# Minibinder mutations against a Csn2 protein

The target was a CRISPR-associated protein of the Csn2 family, from Bacillota.

Target sequence: MKLANSKFFETLDFEKGSQTLVVENVELLRTIILQLKFQINNKIGDFILSDKDAILDISKNILLITDVFEISSLSKQLKNKLQQYVESNYDNDDLYQDLYQKLIDFGNDLINSSPYPLCFNQSITKIDMIKLLDIQLEHNYSSLLEEIVDYIDIFSQIIKTKLFVFISLRSYLTGEEFNNFIKIMDYKGIRILLIERYLSLDNSIVDNVQIIDKDLCVI

Starting binder: MSEEEKKEIFKIVFQMLRDAETDEELEEAIELLIKNSDHFTEKELKLLIKLAGRMKAKRERKKEQQ

All structures and binding outcomes here were predicted by computation, and none was measured.

## Round 1: E to P at position 42, R to K at position 54

On the binder's third helix, E42 made no stable contact, while R54 formed a salt bridge with target E10 and lay against V218 and I219. Compared with the starting design, the pair was predicted to reduce affinity, and it was dropped.

P42 made no stable contact either. K54 kept the packing but lost the bridge, perhaps because lysine is shorter than arginine. Proline may also have affected the helix.

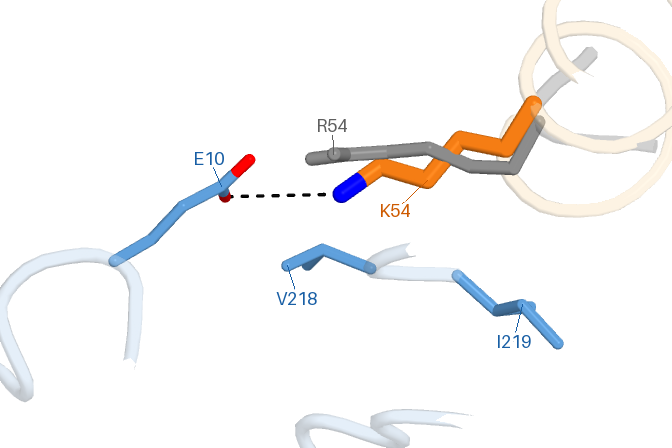
R (gray) to K (orange) at position 54 is shown with target E10, V218 and I219 (blue). In every panel, a dashed line is a polar contact in that particular model; the text counts only contacts that most of the models share.

## Round 2: F to L at position 10, K to L at position 58

F10, on the binder's first helix, rested on target V206. K58, on the third, formed salt bridges with target D213 and D215 and touched C217. The binder bearing both leucines was expected to stick far worse than the starting design, which remained the current lead.

No reliable binding arrangement emerged. Leucine cannot pair with aspartates and offers less surface than phenylalanine, so either mutation could have been responsible.

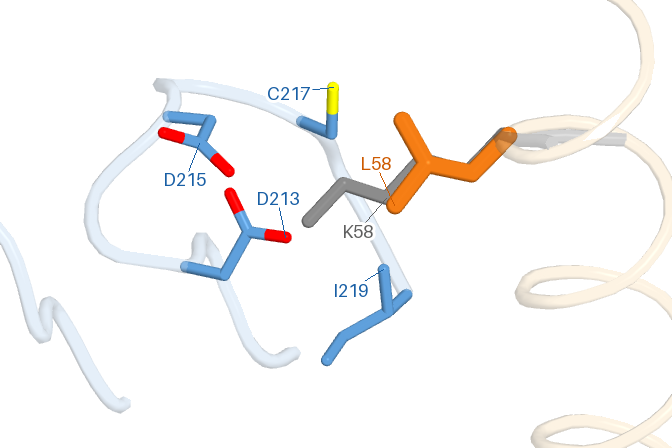
K to L at position 58 is overlaid on the earlier pose, with target D213, D215, C217 and I219.

## Round 3: K to M at position 7, R to Y at position 61

Binder K7, on the first helix, only grazed target N203, and binder R61, on the third, grazed target C217. The variant was predicted to be on par with the current lead and was not kept.

M7 brushed target L201 and N203, and Y61 found no lasting partner. These peripheral positive charges apparently contributed little.

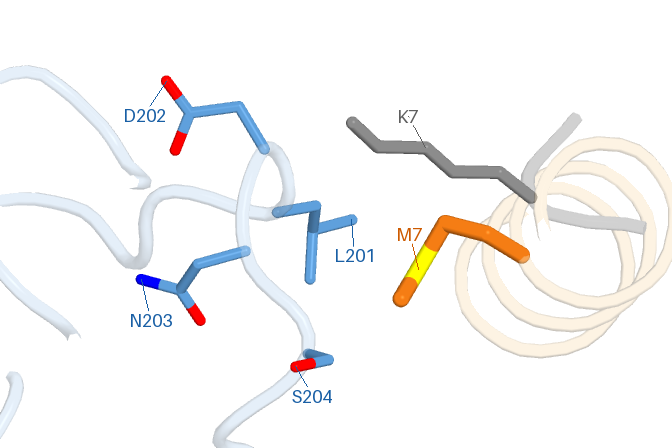
K to M at position 7 is shown with target L201, D202, N203 and S204.

## Round 4: L to I at position 47, R to D at position 61

On the binder's third helix, L47 sat against target V206, and R61 lightly touched target C217. In this variant, predicted recognition of the target was poorer, so the current lead stood.

I47 still met target V206 and D61 had no stable contact, but the binder shifted. It gained contacts with target V206, V209 and I219, while binder R18 left target I219 and the salt bridges to target D207 and E10 broke. Those losses plausibly outweighed the gains.

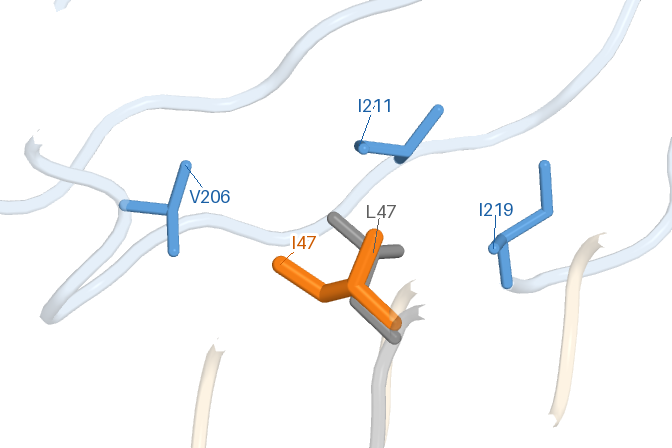
L to I at position 47 is shown with target V206, I211 and I219, the old binder overlaid on the new pose.

## Round 5: F to Y at position 10, F to R at position 14

Both binder rings met hydrophobic target residues: F10 touched V206, and F14 covered L199 and L201. Compared with the current lead, the pair was predicted to reduce affinity sharply, and it was discarded.

The binder could not be placed with confidence. Putting a charged arginine against leucines was a likely cost, although the hydroxyl at position 10 may have contributed.

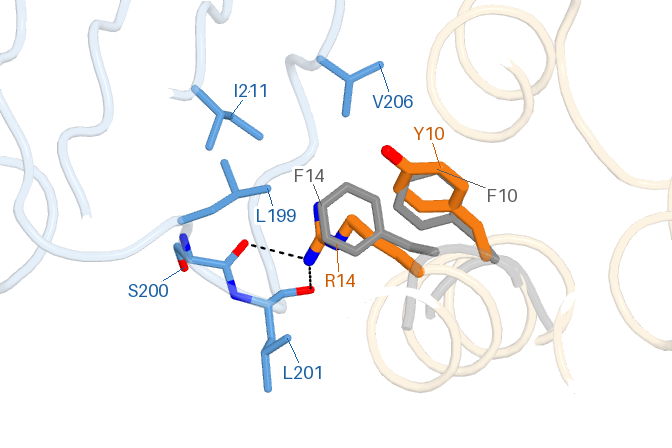
F to Y at position 10 and F to R at position 14 appear with target L199, L201, V206 and I211.

## Round 6: K to I at position 11, E to I at position 44

Binder K11, on the first helix, leaned on target L201, and binder E44, on the third, skimmed target V206. The binder bearing both isoleucines was expected to stick much worse than the current lead and was set aside.

Its position on the target was uncertain, so contacts could not explain the result. Adding hydrophobic side chains beside hydrophobic target residues was evidently not enough.

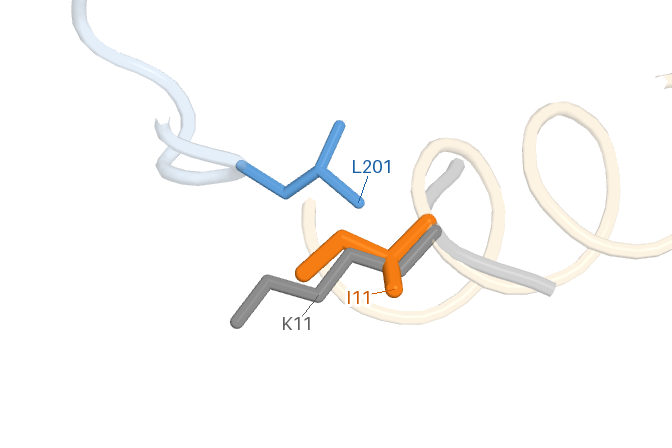
K to I at position 11 is shown with target L201.

## Round 7: E to Q at position 44, L to V at position 51

Binder E44 made glancing contact with target V206, and L51, further along the same helix, pressed on target I219. These mutations gave what was predicted to be a better binder, which became the current lead.

Q44 still only skimmed target V206, and V51 had no stable contact. Elsewhere, binder F10 gained target L201 and F14 gained I211, while binder R54 left target V218. The smaller valine may have let the first helix settle closer, or removing a negative charge may have suited this acidic surface.

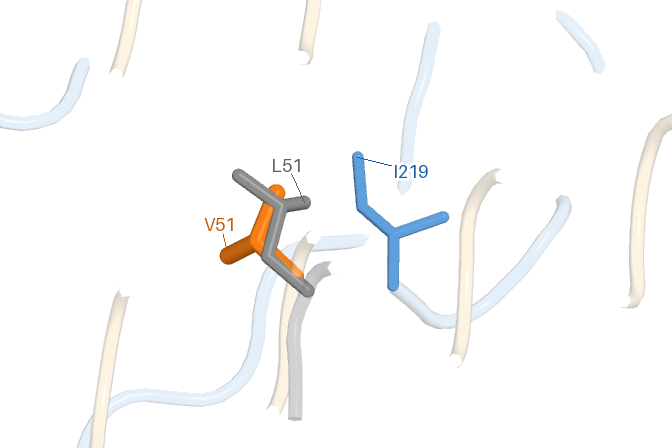
L to V at position 51 is shown with target I219.

## Round 8: F to L at position 14, R to Y at position 18

Binder F14 now spanned target L199, L201 and I211, and R18, a helical turn away, formed a salt bridge with target E24. In this variant, computed recognition of the target was far poorer, and neither mutation was kept.

No dependable complex was obtained. Losing the ring, the charge pair or both probably undermined the first helix's hold.

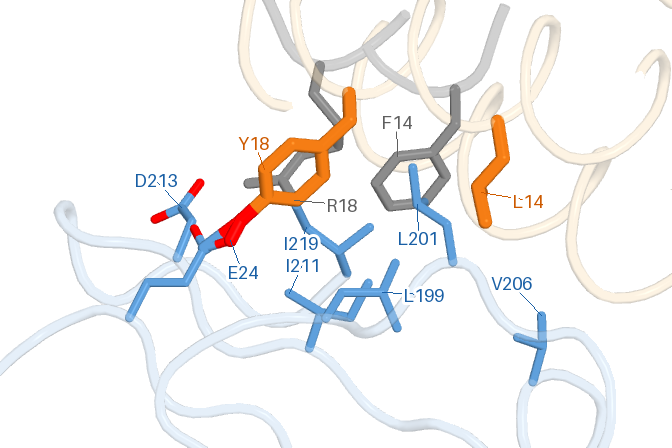
F to L at position 14 and R to Y at position 18 appear with target E24, L199, L201 and I211.

## Round 9: Q to G at position 44, R to Q at position 54

Binder Q44 grazed target V206, while binder R54 bridged to target E10 and lay on I219. Compared with the current lead, the pair was predicted to reduce affinity greatly, and it was dropped.

G44 brushed target I205. Q54 kept target I219 but lost the salt bridge, as lysine had, again suggesting that the bridge mattered. Glycine could also have loosened the helix.

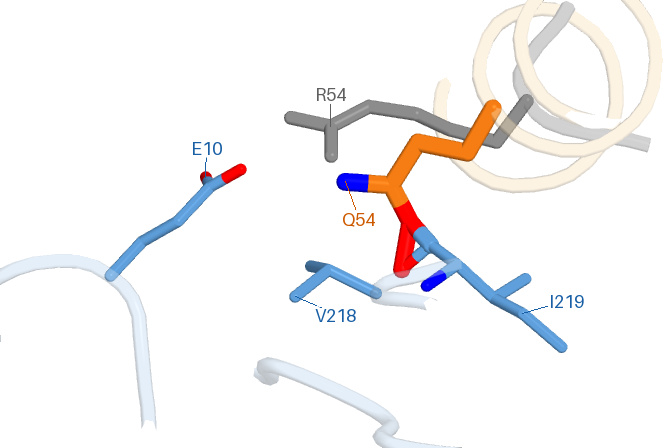
R to Q at position 54 is shown with target E10, V218 and I219.

## Round 10: Q to Y at position 44, R to M at position 54

The same binder residues were replaced: Q44, near target V206, and R54, which engaged target E10 and I219. The resulting binder was expected to stick far worse than the current lead and was not retained.

It had no convincing placement. Methionine can pack but cannot form a salt bridge, which fitted the other losses at position 54, though none came from a single mutation.

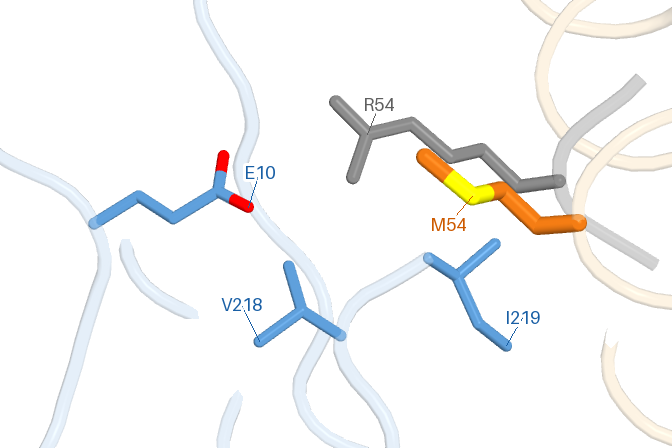
R to M at position 54 is shown with target E10, V218 and I219.

## Round 11: F to Y at position 14, K to Q at position 50

Binder F14 lay across target L199, L201 and I211, and K50, on the binder's third helix, hydrogen-bonded to the backbone of target V209. The prediction was for a better binder, and this variant became the current lead.

Y14 kept both target leucines but lost I211. Q50 bonded to the backbone of both target V209 and I219, and binder R54 regained target V218. Glutamine's amide can both donate and accept hydrogen bonds, a possible source of the gain, while tyrosine preserved aromatic packing.

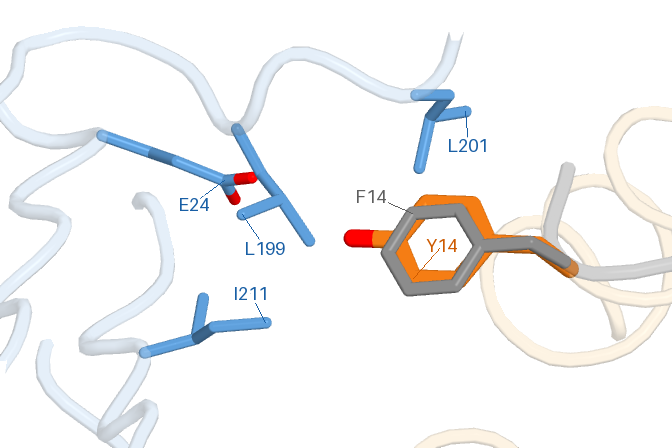
F to Y at position 14 is shown with target E24, L199, L201 and I211.

## Round 12: K to Q at position 7, K to E at position 11

Binder K7 had no stable contact by this stage, and binder K11 rested on target L201. In this variant, predicted recognition of the target was better, and both mutations joined the current lead.

Q7 hydrogen-bonded to the backbone of target L201, and E11 still packed against that leucine despite the reversed charge. The new bond may have helped, but the two mutations were not tested separately.

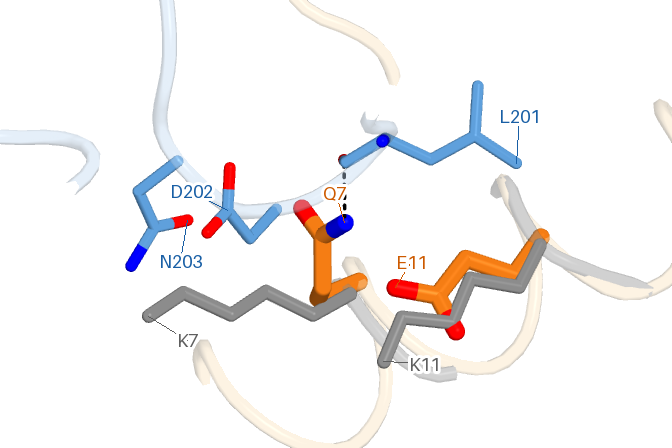
K to Q at position 7 and K to E at position 11 appear with target L201, D202 and N203.

## Round 13: K to Y at position 43, Q to M at position 50

Binder K43, on the third helix, touched target I205 and formed a salt bridge with D207. Binder Q50 held the target backbone at V209 and I219. Compared with the current lead, the pair was predicted to roughly preserve affinity, and it was not adopted.

The binder moved, setting Y43 against target N179, N203, S204 and I205, while M50 only brushed target L199 and V206. Binder T41 and L47 picked up target N203 and L201, respectively. Binder Q7 and E11 lost target L201, and V51 lost the contact it had by then made with I219. Gains and losses seemed to cancel.

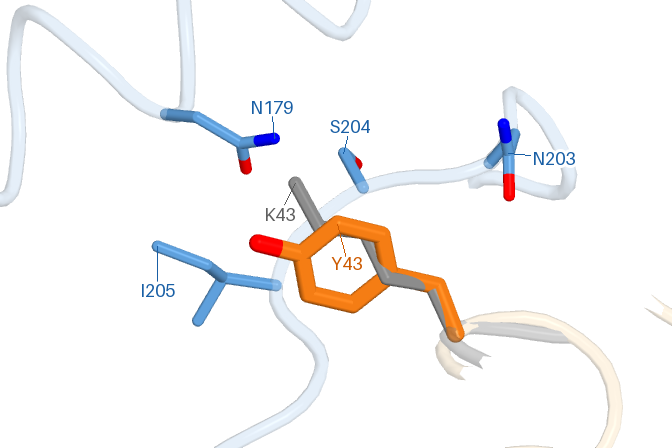
K to Y at position 43 is shown with target N179, N203, S204 and I205, the old binder overlaid on the new pose.

## Round 14: F to W at position 10, E to N at position 11

Binder F10 and E11 both lay against target L201. The binder bearing these mutations was expected to stick worse than the current lead, which stayed in place.

W10 reached target L201 and V206. N11 packed against target L201 and bonded to its backbone, while binder Q7 switched to target D202 and N203. These added contacts did not explain the decline.

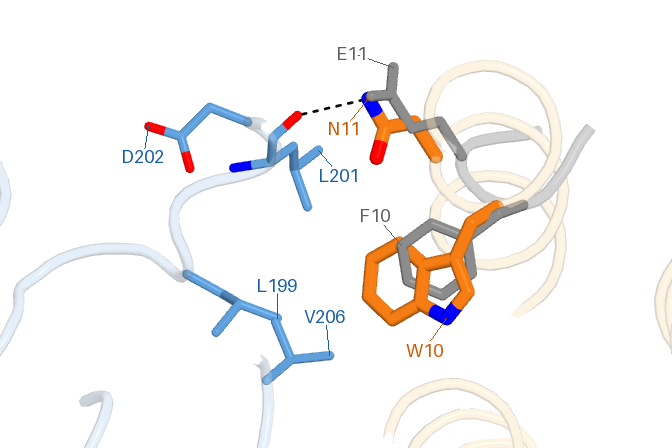
F to W at position 10 and E to N at position 11 appear with target L199, L201, D202 and V206.

## Round 15: I to L at position 9, K to R at position 63

Neither I9, on the binder's first helix, nor K63, on its third, made lasting target contact. The variant was predicted to be on par with the current lead and was not carried forward.

Both new residues also lacked stable contacts. A salt bridge appeared between binder K46 and target D207, without evident benefit.

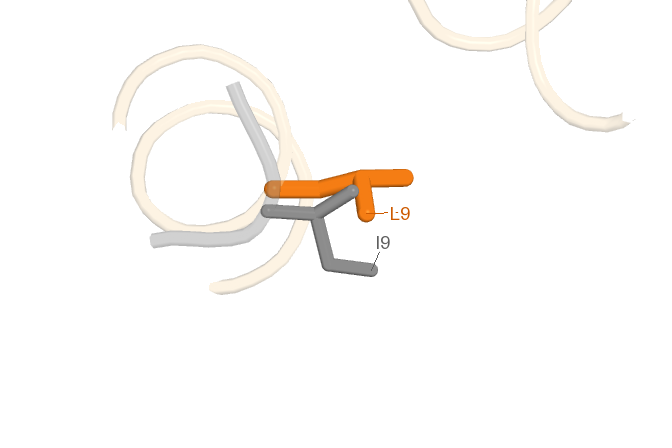
I to L at position 9 is shown, with no target residue near enough to draw.

## The final design and what the predictions favored

The best design came from round 12 and was predicted to bind far better than the start, with a confidently modelled interface. It carried Q7, E11, Y14, Q44, Q50 and V51.

Final binder: MSEEEKQEIFEIVYQMLRDAETDEELEEAIELLIKNSDHFTEKQLKLLIQVAGRMKAKRERKKEQQ

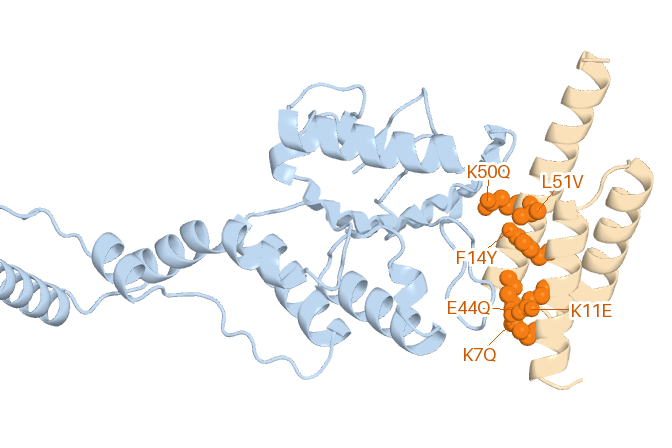
The final complex is shown with the target pale blue, the binder pale orange and the mutated side chains as orange spheres.

The predictions favored a hydrophobic center flanked by salt bridges, although paired mutations left each position's role an inference. Aromatic F10 and Y14 on the binder covered the target's L199 and L201 patch. Binder L47 met target V206, and binder V51 and M55 met target I219. Around these, binder R18, K43, R54 and K58 paired with target E24, D207, E10 and the D213 and D215 pair, respectively. Of those four, only K43 was replaced without predicted cost, and that was in a shifted pose. Glutamines at binder positions 7 and 50 supplied hydrogen bonds to the target backbone.

The predictions disfavored binders that lost R54 or the ring at position 14, replaced F10, or gave up the charge of R18 or K58. Isoleucines at positions 11 and 44 together also fared badly, and extra contacts alone did not ensure better predicted binding.